A glycine at the end of a helix, its backbone unshielded by any side chain, is the most distinctive residue of this site. It belongs to an iron-only hydrogenase system regulator from Bacillota, and the binder is an antibody Fv. All structures and outcomes here come from computer prediction, and none has been checked by experiment.

Target sequence: MAQGIFVVGILVDDRANHGPEVQSVLTRFGSTILSRNGIPDPTRSRGIITVTMQSEREDSEKLAAELQGIEGVRARVIHLGDALN

Starting Fv: VH: QVQLVESGPGLVQPSQSLSITCTVSGFPLEFYSIHWVRQSPGKGLEWLGVIGKKGKTHYNAAFISRLSITKDNSKSQVFFKMNSLQPNDTAVYYCDRFMKNYHALVYWGQGTLVTVSA VL: DVLMTQSPLSLPVSLGDQASISCRSSQTLLHSNGNTYLEWYLQKPGQSPKLLIYKASNRFYGVPDRFSGSGSGTDFTLKISRVEAEDLGVYYCFQTFTTRHTFGGGTKLEIK

The predicted pose of the binder on its target:
Amino acid sequence: MAQGIFVVGILVDDRANHGPEVQSVLTRFGSTILSRNGIPDPTRSRGIITVTMQSEREDSEKLAAELQGIEGVRARVIHLGDALN
Amino acid sequence: QVQLVESGPGLVQPSQSLSITCTVSGFPLEFYSIHWVRQSPGKGLEWLGVIGKKGKTHYNAAFISRLSITKDNSKSQVFFKMNSLQPNDTAVYYCDRFMKNYHALVYWGQGTLVTVSA
Amino acid sequence: DVLMTQSPLSLPVSLGDQASISCRSSQTLLHSNGNTYLEWYLQKPGQSPKLLIYKASNRFYGVPDRFSGSGSGTDFTLKISRVEAEDLGVYYCFQTFTTRHTFGGGTKLEIK
């Protein structure tokens, strides 16, 4: 079981401007993503996105590094455990 | 995979123009600025210019009279043109993707060697 | 334009040594937003440059913790706590504080 389960928490400031770039990045990693969940905060123009991945640790870390390169975006990775299979 | 690949002529005669195409993949070009950097034995790394995500350009003062950077977002290509080449323009030319929150040139192409014959 | 001055130009070391590379800018790189727009890149032989440090002191993803950047204003230092063979190459500082960005002249880290 070389793969793990990771949760990536993503906070997006200025969601109208930065959200499309975030979604573009998430689409690139789509083959490893089990679920995405988003909660908009229109009163603060923010978005909160949670992504669950089944992947190598390296893939989850690459996703976070790409997301953290986007203006107004913070991302954290949490390793939950071994892959579900 | 984020990738940038420079494609240039290899050899250029003095006083001729240089055209290099940077083809990007793994990201939409419309979200990122693309920078150009060259490396020569005499001067090391030199920043040449940038095209912003909306197409605005800024150039190194030493090159502004002979350098033009354009792009086509639908083709995922950035075009570098420099006129009036001389032998000291011999260098490896790179295109780079800038990442705003790191404020840095995070992704570099492999570079393309351009030789200006003496 | 901002002048970036690196020293030394060549730094011979033995493997396992600590190494220290200096970069000085002709004006402050500290922005009013609190960020210092100074980067460090390593170019290994035959490769493109790779980002090591951004905003003066932050290691980029995958950069070993033996690399550390420090400094503020106009004086900056890159330290390598124990040089390994894969650390050999040319180190460049780079400022992105001004619209016209500038590189330092480079420092070659090489075996004594």

Numbering runs sequentially along each chain, not by an antibody scheme. Binder residues are marked heavy or light, and the parent sequence is the best design so far.

The glycine is target G69. At the start, heavy CDR-H3 hydrogen bonds to its backbone and reaches nearby target A65, E66 and E71. Heavy CDR-H1 covers a second helical patch around target E21, while light Y61 rests against target E61, K62 and A65.

## Heavy R97T and Y107N

With heavy R97T and Y107N, predicted affinity falls far below that of the parent sequence. Both CDR-H3 residues originally engage target E66, the arginine through a salt bridge and the tyrosine through a hydrogen bond. The variant cannot be placed reliably on the target. Shorter, neutral side chains probably leave that carboxylate without a partner, though the two changes cannot be judged separately.

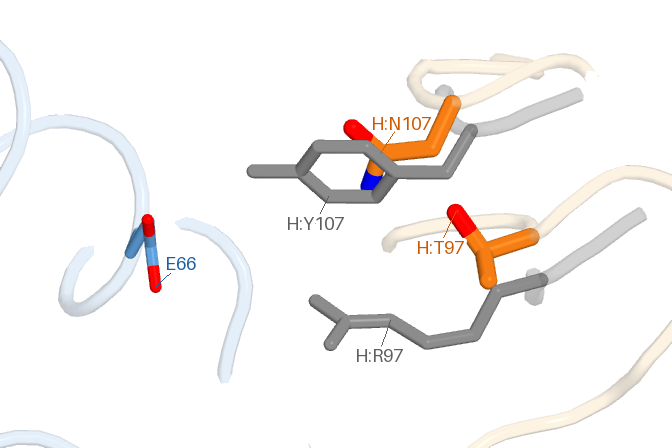
Heavy R97T and Y107N beside target E66, with old side chains gray, new ones orange and target residues blue. Here and below, any dashes link polar atoms that lie close in one sampled model; the text follows the consensus of the predictions, so the two can differ.

## Light Y61H

Given light Y61H, predicted binding drops sharply. The CDR-L2 tyrosine lies across target E61, K62 and A65, and with histidine no dependable binding orientation emerges. A smaller, more polar ring may cover the alanine and the aliphatic stems of the charged residues less well.

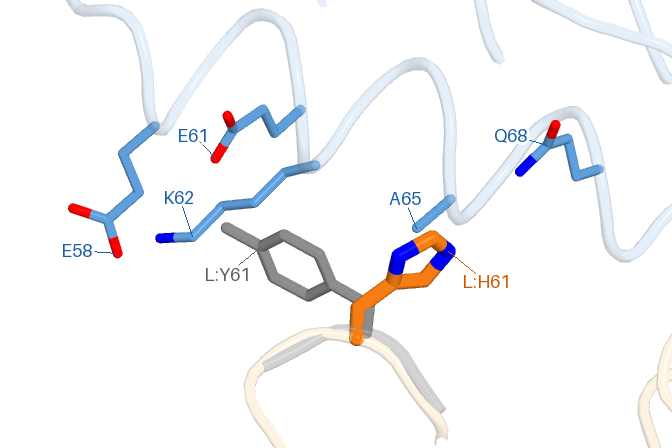
Light Y61H laid onto the parent's pose, near target E61, K62 and A65.

## Heavy Y102D

Heavy Y102D, in the modeled complex, greatly loosens binding. This CDR-H3 tyrosine hydrogen bonds to the backbone of target A65 and nestles against A65, Q68 and G69. With aspartate, the placement of the Fv becomes uncertain. The likely costs are the lost ring and a negative charge brought toward an already acidic surface.

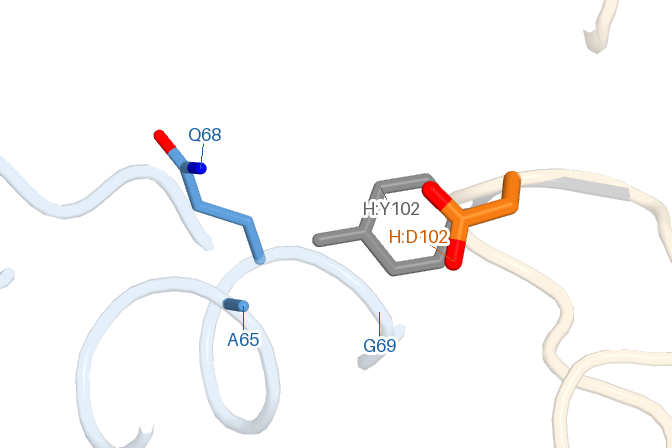
Heavy Y102D laid onto the parent's pose, with target A65, Q68 and G69.

## Heavy Y102I

Heavy Y102I leaves predicted affinity lower than the parent's. The Fv shifts to another pose, where isoleucine makes no lasting contact with the target. Hydrophobicity alone seems insufficient: both replacements lack the flat ring and the hydroxyl that suit tyrosine to this stretch of helix.

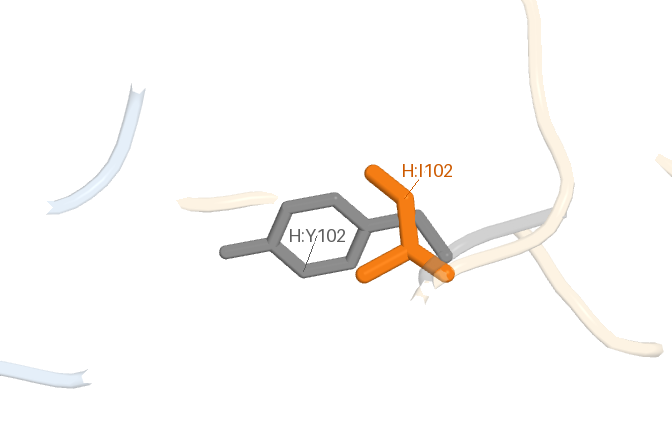
Heavy Y102I, with the old binder laid onto the new pose and no target residue close enough to draw.

## Heavy H103N and V106A

With heavy H103N and V106A, predicted binding rises. Neither CDR-H3 position touches the target consistently before or after, and the salt bridge from heavy K100 to target E71 is lost, so the contacts do not explain the gain. An effect on loop shape is possible, from either change or both.

Both go into the parent sequence. In its model, heavy Y32 hydrogen bonds to target R28, whereas it began on E21, and heavy Y107 only grazes target E66.

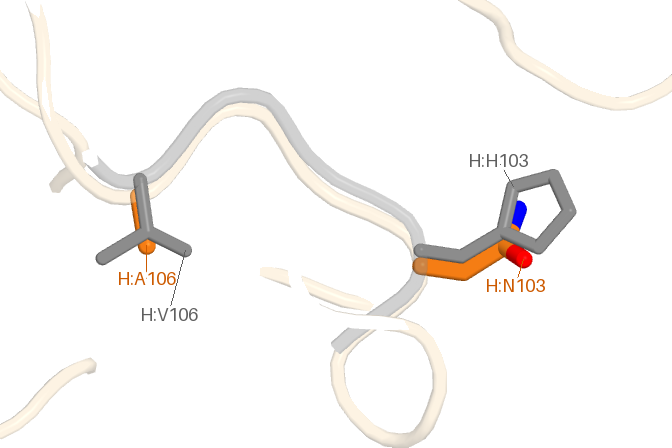
Heavy H103N and V106A, with no target residue close enough to draw.

## Heavy G26L and Y107I

Heavy G26L and Y107I together leave modeled binding about where it was. Heavy position 26, in CDR-H1, keeps its hydrogen bond to target R28, which uses the binder's backbone and so needs no particular side chain. Heavy I107 gives up the faint contact with target E66, and the bond from heavy Y32 to target R28 also disappears. Neither loss seems costly, unless the changes offset each other. The parent sequence stays.

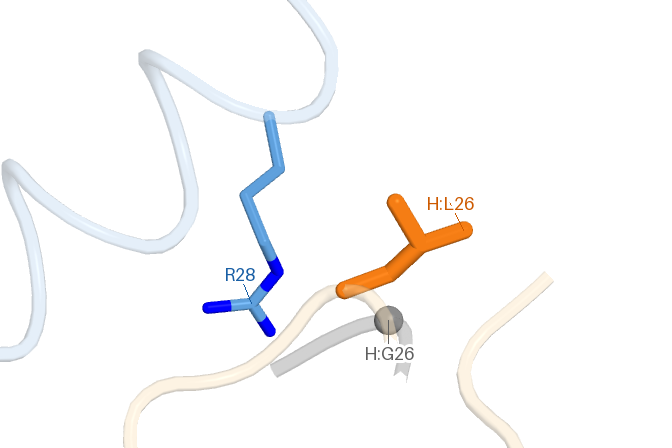
Heavy G26L next to target R28.

## Heavy Y32F

For heavy Y32F, predicted affinity is diminished. Removing the hydroxyl ends this CDR-H1 residue's hydrogen bond to target R28, and the phenylalanine merely brushes target E21 and E66. The previous variant lost that bond without a net penalty, so the trouble may be a bulky, nonpolar ring left among charged side chains.

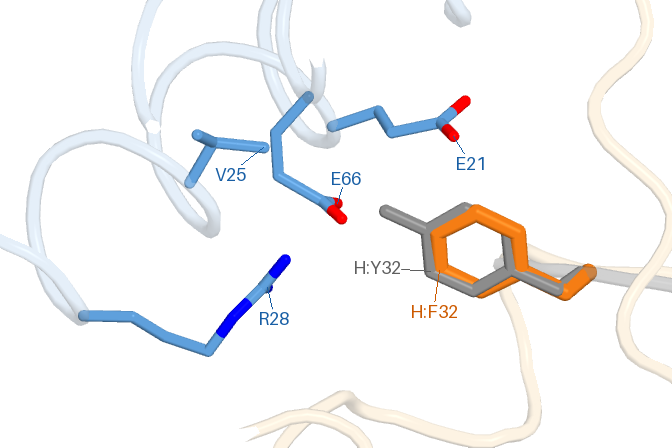
Heavy Y32F among target E21, V25, R28 and E66.

## Heavy N101S

Given heavy N101S, binding is predicted to fall steeply. In the parent sequence, this CDR-H3 asparagine hydrogen bonds to the backbone of target Q68 and V73, pairs backbone to backbone with G69, and sits against G69, I70 and E71. The serine variant yields no trustworthy pose. Serine may fail to support the local loop shape, as well as having less reach.

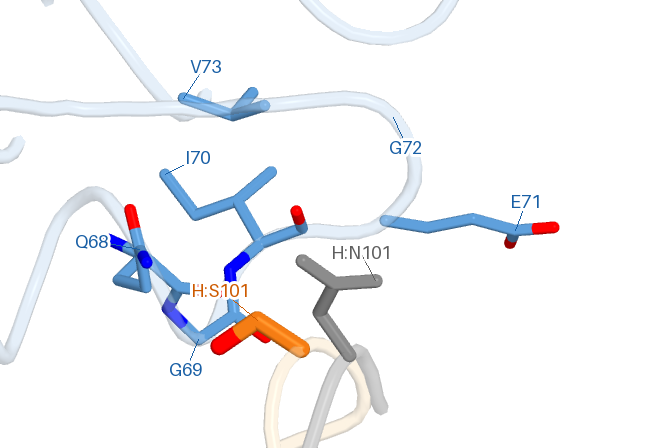
Heavy N101S laid onto the parent's pose, along target Q68 to V73.

## Heavy G26S

Modeling heavy G26S suggests no real change in binding, and it is not carried forward. The backbone hydrogen bond to target R28 persists, as it does with leucine. This position appears fairly indifferent to its side chain.

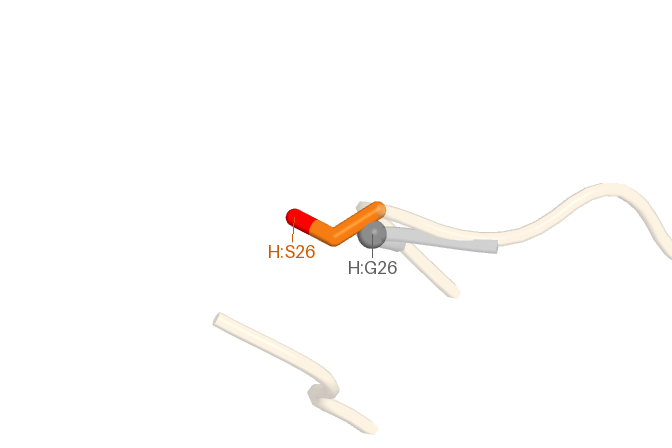
Heavy G26S, with no target residue drawn.

## Heavy F27V

With heavy F27V, predicted affinity declines. Valine actually sits more closely against target R28 than phenylalanine does, while heavy Y32 loses its hydrogen bond to that arginine. Since that bond has been lost before at no net cost, the contacts explain little. Phenylalanine here commonly supports the fold of CDR-H1, and that may be what valine lacks.

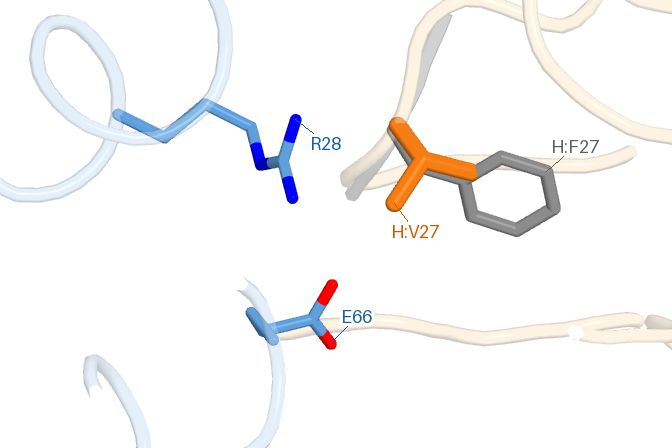
Heavy F27V near target R28 and E66.

## Heavy M99N and N101A

Under heavy M99N and N101A, predicted binding drops a long way. The parent's methionine lies over target E66 and G69, but in the variant's altered pose heavy N99 only skims G69. Heavy A101 makes glancing contact with target A65, Q68 and G69 and keeps none of the asparagine's hydrogen bonds. Lost nonpolar cover, a disturbed loop or both could be responsible.

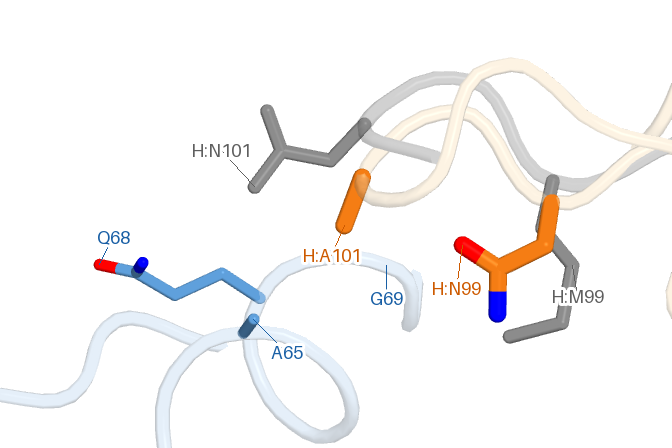
Heavy M99N and N101A, with the old binder laid onto the new pose beside target A65, Q68 and G69.

## Heavy N101G

Heavy N101G tightens binding in the modeled complex and joins the parent sequence. Glycine gives up the bonds to target Q68 and V73 and the packing around I70, yet keeps the backbone pairing with G69.

The asparagine's extra contacts are therefore dispensable, which points to conformation. Glycine and asparagine both adopt backbone angles that are less comfortable for serine and alanine. A turn needing such angles would fit every variant at this position, though that remains an inference.

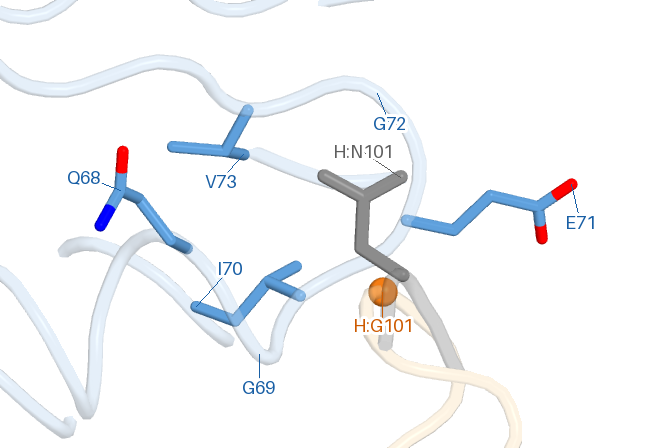
Heavy N101G along target Q68 to V73.

## Heavy Y32A

With heavy Y32A, predicted affinity improves, and the change is kept. Alanine has no persistent target contact, so the hydrogen bond to target R28 goes. A bond from heavy Y107 to target E66, present in the latest parent, goes too.

No new contact at this position explains the gain. Taken with heavy Y32F, tested on an earlier parent, it suggests that a ring is a burden here, which tyrosine's hydroxyl partly repays and alanine avoids.

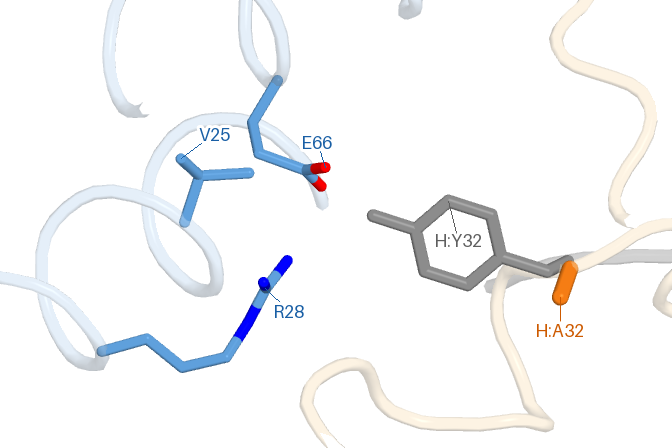
Heavy Y32A near target V25, R28 and E66.

## Heavy F31N

Given heavy F31N, predicted binding weakens. The CDR-H1 phenylalanine covers target P20, E21 and S24, whereas asparagine makes only marginal contact with E21 and S24. Across the interface, light Y61 also slips off target K62. A broad nonpolar face probably suits this proline-containing patch and helps seat the whole Fv.

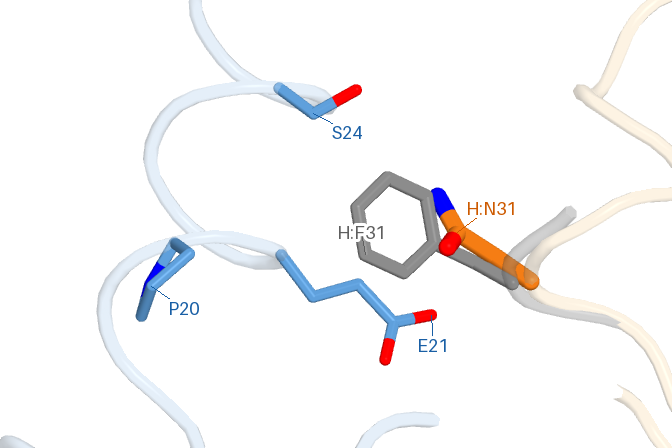
Heavy F31N with target P20, E21 and S24.

## Heavy F31Y and K53Y

Heavy F31Y with K53Y is predicted to loosen binding severely. In the parent sequence, heavy F31 lies on target P20, E21 and S24, while heavy K53, in CDR-H2, has no regular target contact. The variant finds no convincing pose. The added hydroxyl might crowd the patch, or replacing lysine might disturb CDR-H2 or weaken attraction to the acidic site. This pairing cannot tell us which.

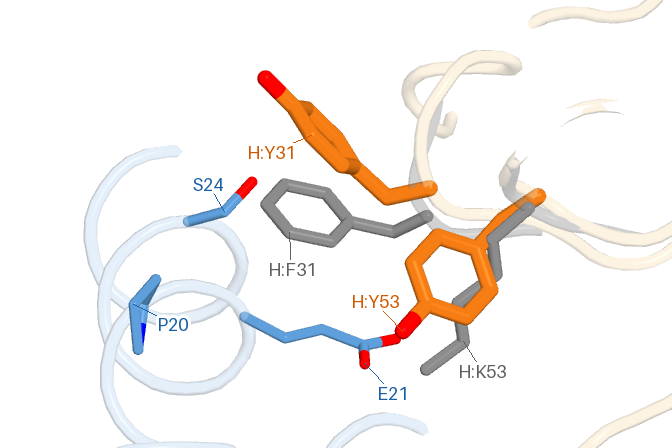
Heavy F31Y and K53Y laid onto the parent's pose, with target P20, E21 and S24.

## What this target wants

The best design overall carries heavy Y32A, N101G, H103N and V106A. It is predicted to bind far better than the start, with a confidently modeled interface.

Final Fv: VH: QVQLVESGPGLVQPSQSLSITCTVSGFPLEFASIHWVRQSPGKGLEWLGVIGKKGKTHYNAAFISRLSITKDNSKSQVFFKMNSLQPNDTAVYYCDRFMKGYNALAYWGQGTLVTVSA VL: DVLMTQSPLSLPVSLGDQASISCRSSQTLLHSNGNTYLEWYLQKPGQSPKLLIYKASNRFYGVPDRFSGSGSGTDFTLKISRVEAEDLGVYYCFQTFTTRHTFGGGTKLEIK

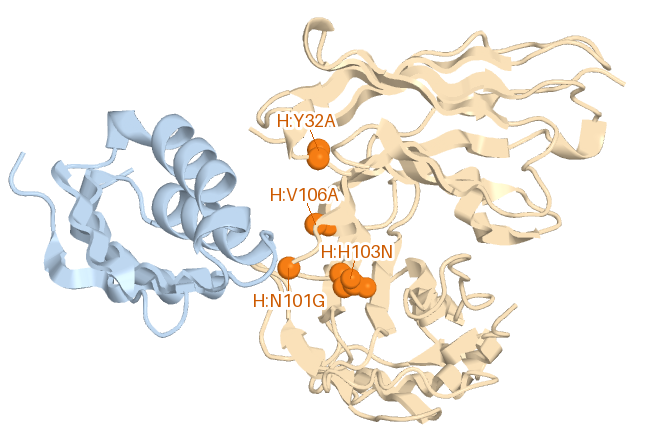
The final complex, with the target pale blue, the binder pale orange and side chains that differ from the start as orange spheres.

The predictions favor a CDR-H3 whose backbone pairs with target G69 through heavy K100 and G101, with glycine the best residue tried at 101. They also favor aromatic cover at heavy Y102 around target A65 to G69, light Y61 over target E61, K62 and A65, and heavy F31 over target P20, E21 and S24. Heavy R97 supplies a positive partner for target E66, despite lying close to target R28, and heavy M99 adds nonpolar cover, though both were changed only in pairs.

Beside these anchors, the models prefer a small residue at heavy 32, phenylalanine at heavy 27, and heavy N103 with A106, while heavy 26 is tolerant. They argue against shrinking the aromatic anchors, putting aspartate or isoleucine at heavy 102, serine at heavy 101 or phenylalanine at heavy 32. More contacts are not a goal in themselves, since every predicted gain here comes with a polar contact lost.